User: The target is the HPt domain-containing protein from Tessaracoccus.

Target sequence: MSTVPVLDARVLGRLGDDLGDPVLLCTFVDRYADLLQSRIARVEHALAAHDLEDWHDAALSLRTSSAMAGAAALAELVSELQETVEENPLADVAWLCNDKLSSAILELKVLAEETNARLRAFVEGVTERTSRGQSPWSPA

Starting minibinder: MSEEAKKLKELEEEARLGLMLFAALYAKEKKKETAHKIMRLILELEGNEEAAEIFGKYHKIVEKNFEKFSKEEKEKIAEELEKELKKVKEEVKK

Co-folded model of the target and the binder:
């Protein structure tokens, strides 16, 4: 398995540079973190309801937002789940309701908690460095 | 809060985040000023019912085609979104 980081802070630094606004970046990161668990719940619901259209939309949204937020491990995990589910679009109902799917959802939820902790720490670091007149993304 | 109201609030929050992600992608293509304005407008108009309809409309457009848009299509969508949100902001100030 590839060893992708839980949070790739360089992705966020580049986004902050592109926006030219560290406060706006932190607001975006906080909003991503606030919604992360509900986004995973949407994925879980779509799979449980066999709503493949909503599953596709929910999974794409979660993967893309995670990549943009620097949540590399979470984006990778969603990609792996997408491959598994989409290779079996008429997946056996037993498969969709079995322990493998439940385990994947649990893994997403656990990873999301770690991801949010790292994102909150990133925001705190940016806030502290900015209040001291330092570069927002550079280590002190 | 009712279950329906909670679900509606979550859908509105999802639409706002989705449009902020679209704006972030647009910023990477060197339209940083427009992307910045869109993100600020989204935050300023949080809770506004007319803006919520705009958020939902554009979120559906970008969600379906997030990775498929040409540079020109992204620019058109971003400019239209900014224009519609600015109109709502100016009406609120009046």
């Amino acid at each position: 398995m590839s060893t992708v980081p839980v949070l790739d802070a360089r992705v966020l630094g580049r986004l902050g540079d592109d926006l030219g606004d560290p406060v706006l970046l932190c607001t975006f990161v906080d909003r991503y973190a606030d919604l992360l668990q509900s986004r995973i719940a949407r994925v879980e619901h779509a799979l449980a309801a066999h709503d493949l259209e909503d599953w596709h939309d929910a999974a794409l949204s979660l993967r893309t937002s995670s990549a943009m937020a620097g949540a590399a491990a979470l984006a990778e995990l969603v990609s792996e789940l997408q491959e598994t589910v989409e290779e079996n679009p008429l997946a056996d109902v037993a498969w969709l309701c079995n322990d493998k799917l439940s385990s994947a959802i649990l893994e997403l939820k656990v990873l999301a908690e770690e991801t949010n902790a790292r994102l909150r720490a990133f925001v705190e670091g940016v806030t502290e460095r900015t209040s001291r007149g330092q570069s927002p993304w550079s280590p002190a | 809060m009712s279950e329906e109201a909670k679900k509606l609030k979550e859908l509105e929050e999802e639409a706002r985040l989705g449009l902020m992600l679209f704006a972030a992608l647009y910023a990477k293509e060197k339209k940083k000023e427009t992307a910045h304005k869109i993100m600020r407008l989204i935050l300023e108009l949080e809770g506004n019912e007319e803006a919520a309809e705009i958020f939902g409309k554009y979120h559906k457009i970008v969600e379906k085609n997030f990775e498929k848009f040409s540079k020109e299509e992204k620019e058109k969508i971003a400019e239209e979104l900014e224009k519609e949100l600015k109109k709502v902001k100016e009406e609120v100030k009046k």

All structures and outcomes here are computed predictions, untested by experiment. What happens on changing the binder's glutamate 67 to aspartate?

Reply: Glu67 sits in a loop and forms a salt bridge with the target's Arg63. The edit is predicted to be tolerated, with no real change, so the parent sequence stays. Asp67 keeps the bridge, suggesting that either acid can reach.

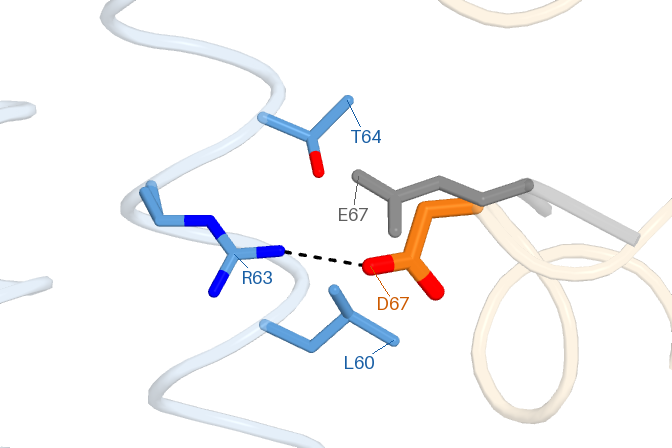
Glutamate 67 to aspartate near target Leu60, Arg63 and Thr64, with the old side chain gray, the new one orange and target residues blue. These views use one predicted model apiece and draw its polar contacts as dashes; the description keeps to bonds found in a majority of the models.

User: What about leucine 43 to isoleucine with glutamate 46 to serine?

Reply: Leu43, in helix 2, rests on target Thr27, while the loop residue Glu46 pairs with target Arg31. This mutant is expected to be a weaker binder and is dropped. Ile43 still meets Thr27, but Ser46 has no steady partner. The lost salt bridge is a plausible cause, though the edits are not separated.

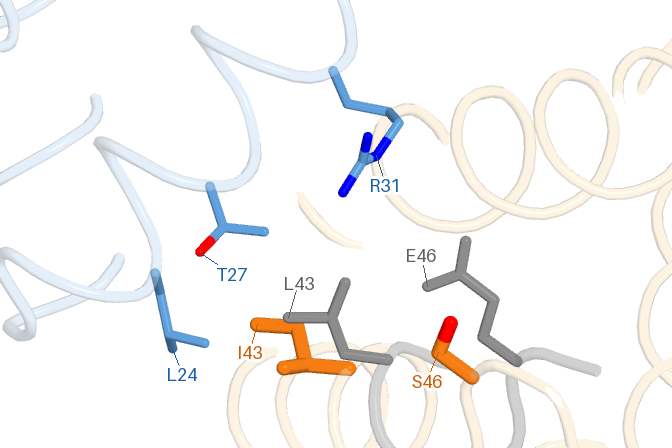
Leucine 43 to isoleucine and glutamate 46 to serine, with target Leu24, Thr27 and Arg31.

User: And glutamate 33 to aspartate?

Reply: Glu33, in helix 2, makes no lasting target contact. The mutant is about level by the score, and the parent sequence stands. Asp33 also stays off the target, which probably explains the indifference.

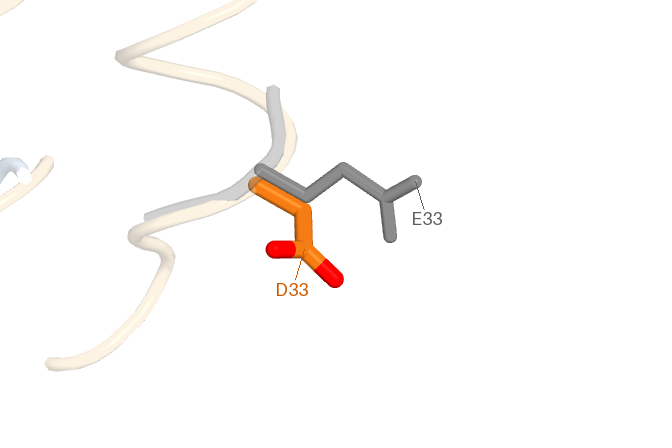
Glutamate 33 to aspartate, with no target residue close enough to draw.

User: How about leucine 21 to glutamine, alanine 24 to valine and glutamate 46 to threonine?

Reply: In helix 1, Leu21 lies against target Phe28, Ser65 and Met68, and Ala24 against target Leu15. Glu46 bridges to Arg31. Together the edits are expected to hurt, and none is kept. Gln21 retains its neighbors and adds a hydrogen bond to target Arg39, and Val24 touches more of the target, but Thr46 loses Arg31. Binder His36 also leaves target Asp21. These losses may outweigh the gains.

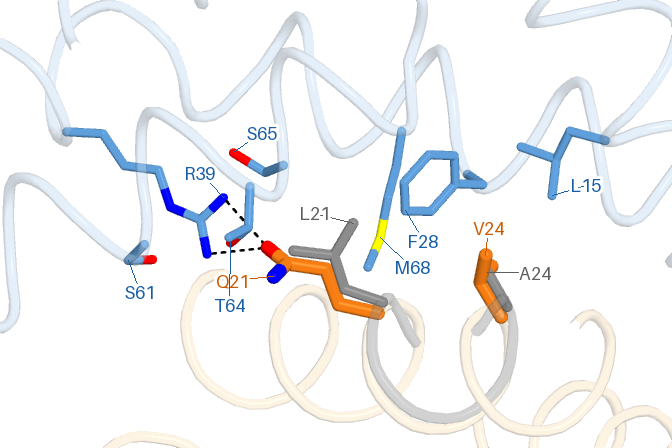
Leucine 21 to glutamine and alanine 24 to valine, with target Leu15, Phe28, Arg39, Ser65 and Met68.

User: What does glutamate 46 to histidine do?

Reply: This changes only the binder's salt-bridge partner for target Arg31. It is predicted to be severely damaging and is discarded. No reliable bound arrangement emerges, so new contacts cannot be read. Histidine lacks the negative charge, as do serine and threonine, which suggests that Arg31 needs an acid opposite it.

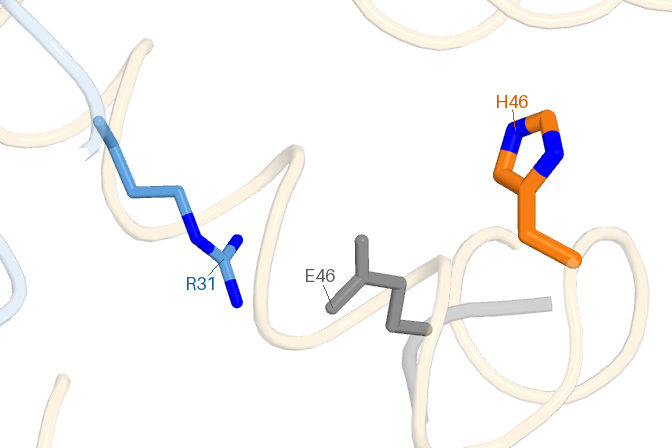
Glutamate 46 to histidine, overlaid on the parent's pose beside target Arg31.

User: And lysine 28 to arginine, histidine 36 to leucine and glutamate 63 to arginine?

Reply: Lys28 in helix 1 touches target Met68. His36 in helix 2 hydrogen-bonds to target Asp21 and touches Leu24. Glu63 in helix 3 pairs with target Arg42 but lies near the like-charged Asp57. By the score this mutant is inferior, so the parent sequence remains. Arg63 on the binder now pairs with Asp57, giving up Arg42, while Arg28 loses steady contact and Leu36 touches only target Leu19. The new bridge apparently cannot repay those losses.

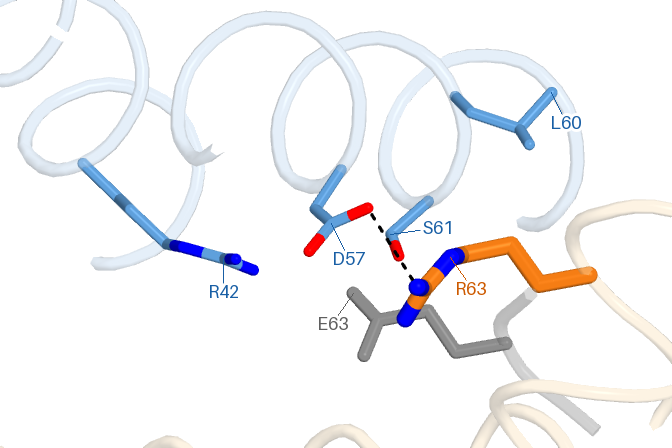
Glutamate 63 to arginine, with target Arg42, Asp57, Leu60 and Ser61.

User: What of glutamate 13 to aspartate, glutamate 14 to leucine and leucine 43 to phenylalanine?

Reply: In helix 1, Glu13 touches target Leu35 and Glu14 forms a salt bridge with target Arg39. Leu43 meets Thr27. A much weaker binder is expected, and the edits are dropped. The complex is too uncertain to assign contacts. Removing the charge at 14 or adding bulk at 43 could be responsible.

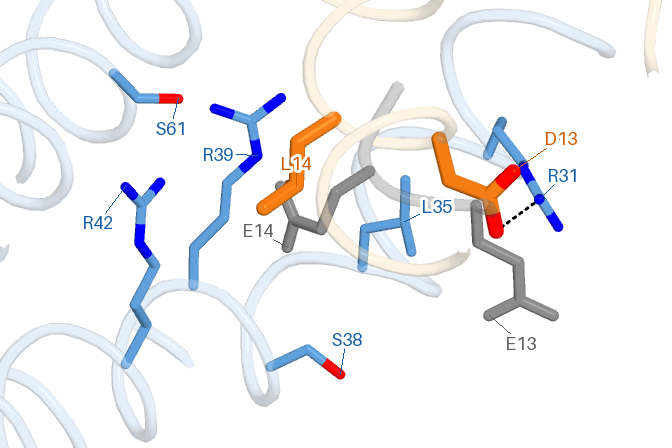
Glutamate 14 to leucine and glutamate 13 to aspartate, with target Arg31, Leu35, Arg39 and Arg42.

User: How does alanine 27 to proline fare?

Reply: Ala27, in helix 1, only grazes target Asp18 and Leu19. The edit is expected to hurt badly and is not kept. The binder has no dependable placement on the target. Proline cannot donate a backbone hydrogen bond, so it probably distorts this interface helix.

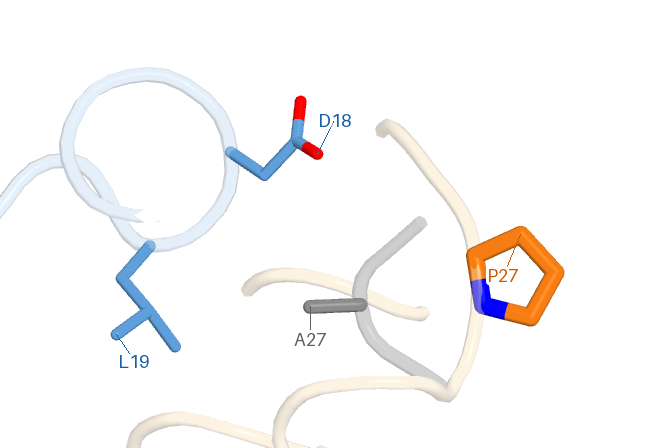
Alanine 27 to proline, overlaid on the parent's pose near target Asp18 and Leu19.

User: And leucine 43 to tryptophan?

Reply: Leu43 sits against target Thr27. The mutant is far inferior by the score, leaving the parent sequence unchanged. No trustworthy complex is predicted, perhaps because the large indole ring cannot fit where leucine does.

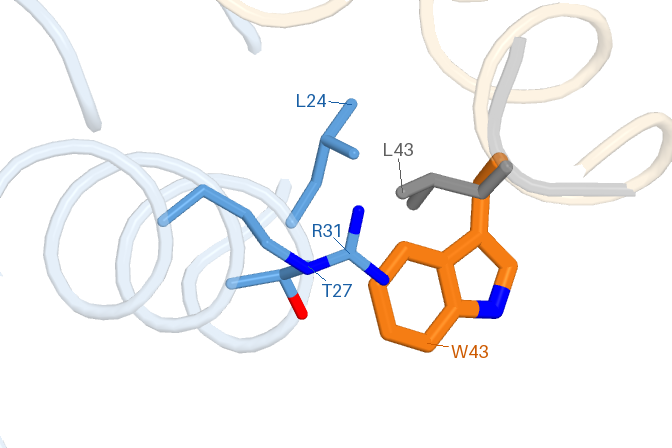
Leucine 43 to tryptophan, overlaid on the parent's pose with target Leu24, Thr27 and Arg31.

User: What about leucine 17 to phenylalanine with methionine 39 to phenylalanine?

Reply: Leu17, in helix 1, nestles among target Phe28, Arg31, Tyr32 and Leu35. Met39, in helix 2, covers target Leu19, Leu24 and Phe28. This mutant is expected to be a stronger binder and becomes the parent sequence. Both rings keep those contacts, and Phe17 also reaches target Arg39 and Ser65. They probably fill this largely hydrophobic surface more fully, though neither can be credited alone.

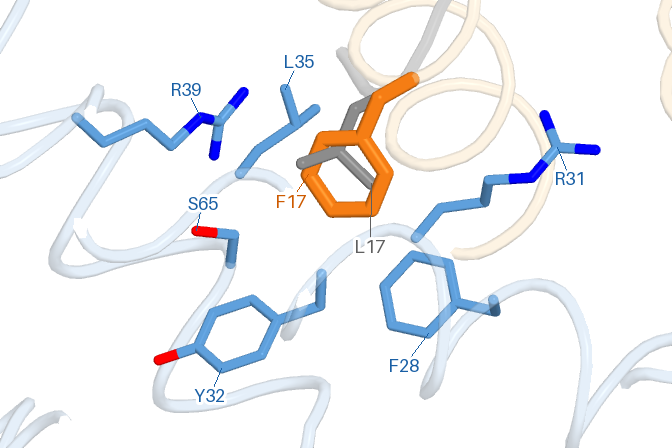
Leucine 17 to phenylalanine, with target Phe28, Arg31, Tyr32, Leu35, Arg39 and Ser65.

User: How about glutamate 14 to phenylalanine, histidine 36 to lysine and glutamate 46 to glutamine?

Reply: Glu14 touches target Leu35 and pairs with Arg39, His36 now hydrogen-bonds to the backbone of target Leu19, and Glu46 pairs with Arg31. The combination is predicted to be highly damaging and is set aside. Phe14 lies on target Leu35, Ser38 and Arg39, Lys36 merely touches Leu19, and Gln46 has no stable contact. Packing seems a poor substitute for the salt bridges and hydrogen bond.

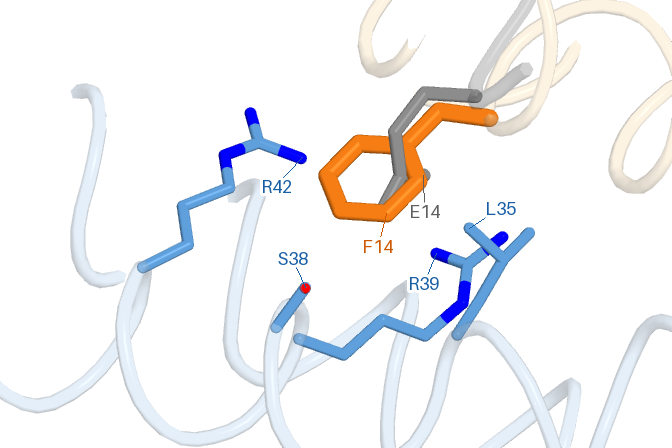
Glutamate 14 to phenylalanine, with target Leu35, Ser38, Arg39 and Arg42.

User: What does leucine 21 to glutamine do alone?

Reply: Leu21 currently contacts target Phe28, Thr64, Ser65 and Met68. The edit is expected to help, and it joins the parent sequence. Gln21 hydrogen-bonds to Thr64 while keeping the other neighbors, so an amide appears to suit this partly polar spot. The earlier mutant containing it may have suffered from its companion edits or its different background.

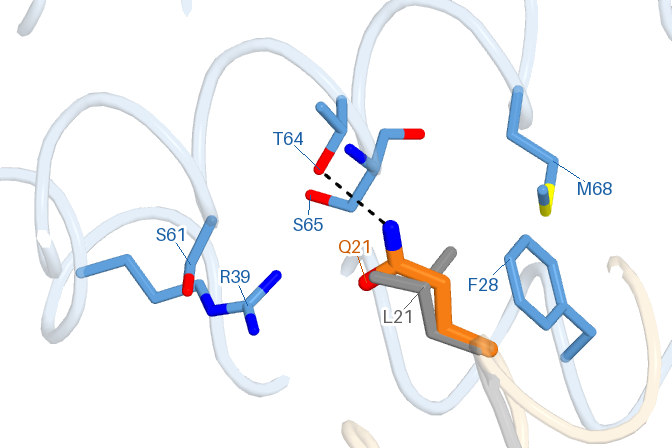
Leucine 21 to glutamine, with target Phe28, Arg39, Thr64, Ser65 and Met68.

User: And arginine 40 to tyrosine, glycine 56 to glutamate and glutamate 67 to aspartate?

Reply: Arg40, in helix 2, forms a salt bridge with target Asp21. Gly56, in helix 3, has no steady contact, and Glu67 pairs with target Arg63 and touches Thr64. The mutant is superior by the score, so all three edits carry forward. Tyr40 hydrogen-bonds to Asp21 and leans on target Leu24, while Asp67 keeps Arg63 and meets target Leu60. Glu56 stays off the target but may stabilize its helix. Since Asp67 alone is neutral in the starting design, the other edits may matter more.

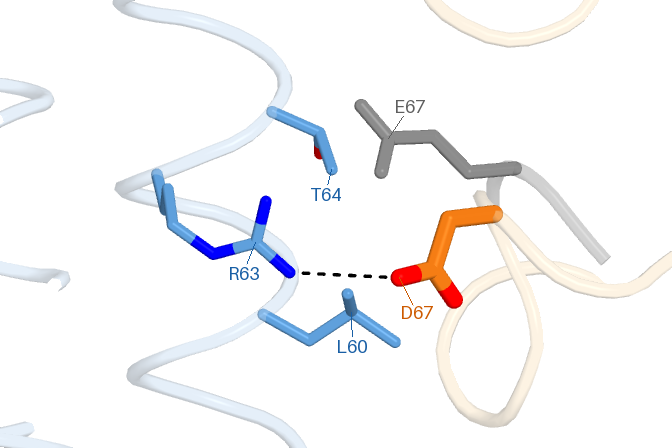
Glutamate 67 to aspartate, with target Leu60, Arg63 and Thr64.

User: What of phenylalanine 39 to aspartate, tyrosine 40 to glutamate and aspartate 67 to glutamate?

Reply: Phe39 covers target Leu19, Leu24, Thr27 and Phe28, Tyr40 engages Asp21 and Leu24, and Asp67 meets Leu60 and Arg63. This mutant is expected to be a far weaker binder and is dropped. Asp39 retains only Leu24 and Glu40 loses its partners, while Glu67 keeps the salt bridge. The likely trouble is replacing rings with acids beside a hydrophobic patch and the target's negative Asp21.

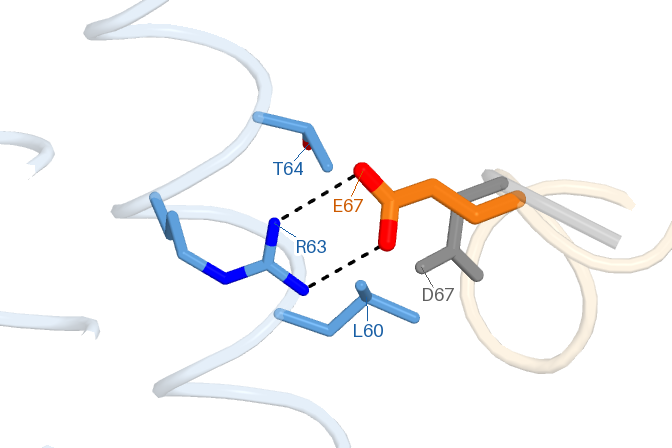
Aspartate 67 to glutamate, with target Leu60, Arg63 and Thr64.

User: How does valine 62 to leucine fare?

Reply: Val62, in helix 3, has no persistent target contact. The edit is predicted to be damaging and is not adopted. Leu62 has none either, so direct contacts do not explain the result. Elsewhere, binder Gln21 loses a hydrogen bond to target Arg39, and binder Ala24 and Phe66 lose some packing, hinting that the larger side chain shifts the helices.

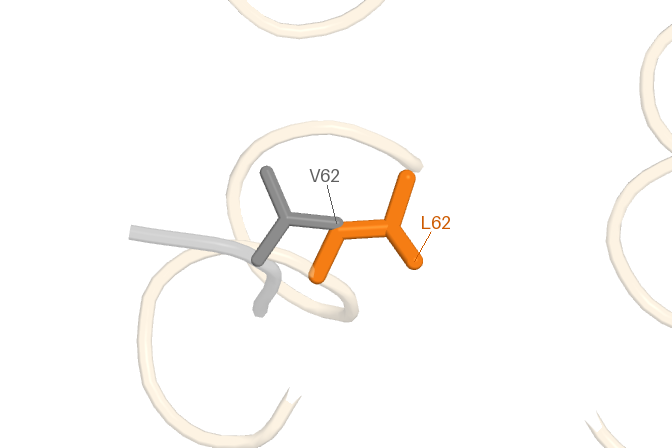
Valine 62 to leucine, with no target residue close enough to draw.

User: And glutamate 13 to aspartate, leucine 43 to glutamine and aspartate 67 to glutamate?

Reply: Glu13 brushes target Leu35, Leu43 rests on Thr27, and Asp67 contacts Leu60 and Arg63. These edits are expected to hurt, so the parent sequence stays. Asp13 and Gln43 keep similar contacts, but Glu67 loses its partners, and binder Glu63 loses its bridge to target Arg42. Those bridges may account for the decline, although Glu67 reaches Arg63 in other mutants and cannot be blamed alone.

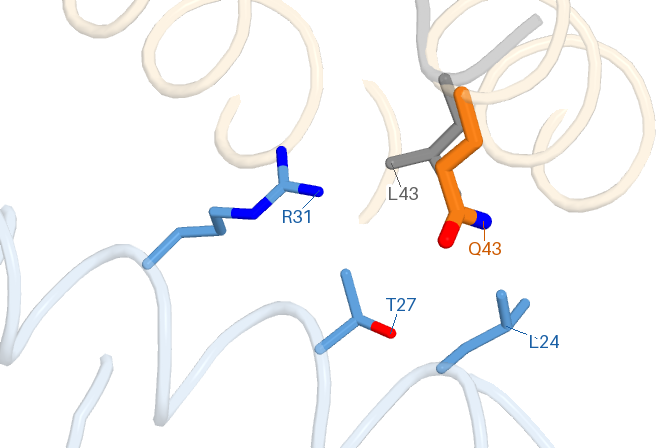
Leucine 43 to glutamine, with target Leu24, Thr27 and Arg31.

User: Which design is best overall?

Reply: It carries Phe17, Gln21, Phe39, Tyr40, Glu56 and Asp67. It is far superior to the start by the score, and its interface is predicted with confidence.

Final sequence: MSEEAKKLKELEEEARFGLMQFAALYAKEKKKETAHKIFYLILELEGNEEAAEIFEKYHKIVEKNFDKFSKEEKEKIAEELEKELKKVKEEVKK

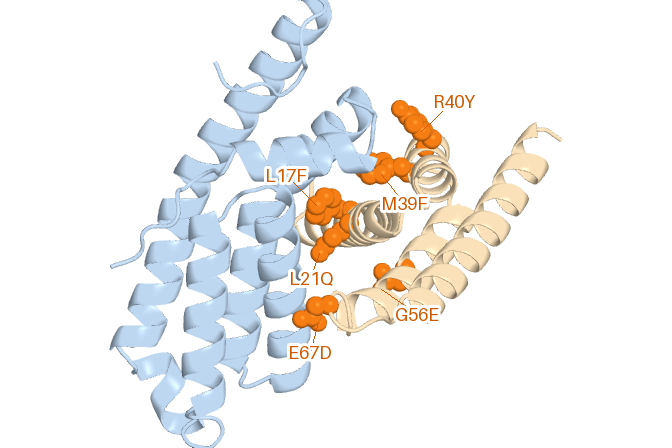
The final complex, with the target pale blue, the binder pale orange and side chains that differ from the start as orange spheres.

User: What does this target want from a binder?

Reply: The predictions favor an aromatic center, with binder Phe17 and Phe39, introduced together, covering the surface around target Phe28. Beside it, they favor side chains that both pack and hydrogen-bond: Gln21 toward target Thr64 and Arg39, His36 toward the Leu19 backbone, and Tyr40 toward Asp21.

Around that center, they favor acids facing the target's arginines. The clearest case is binder Glu46 opposite Arg31, joined by Glu14 opposite Arg39, Glu63 opposite Arg42, and either acid at 67 opposite Arg63. Leucine remains the preferred residue at binder position 43.

They argue against removing those charges, placing acids at binder positions 39 and 40, putting a bulky ring at 43 or introducing proline into helix 1. Even away from the interface, they favor keeping Val62 over the larger leucine.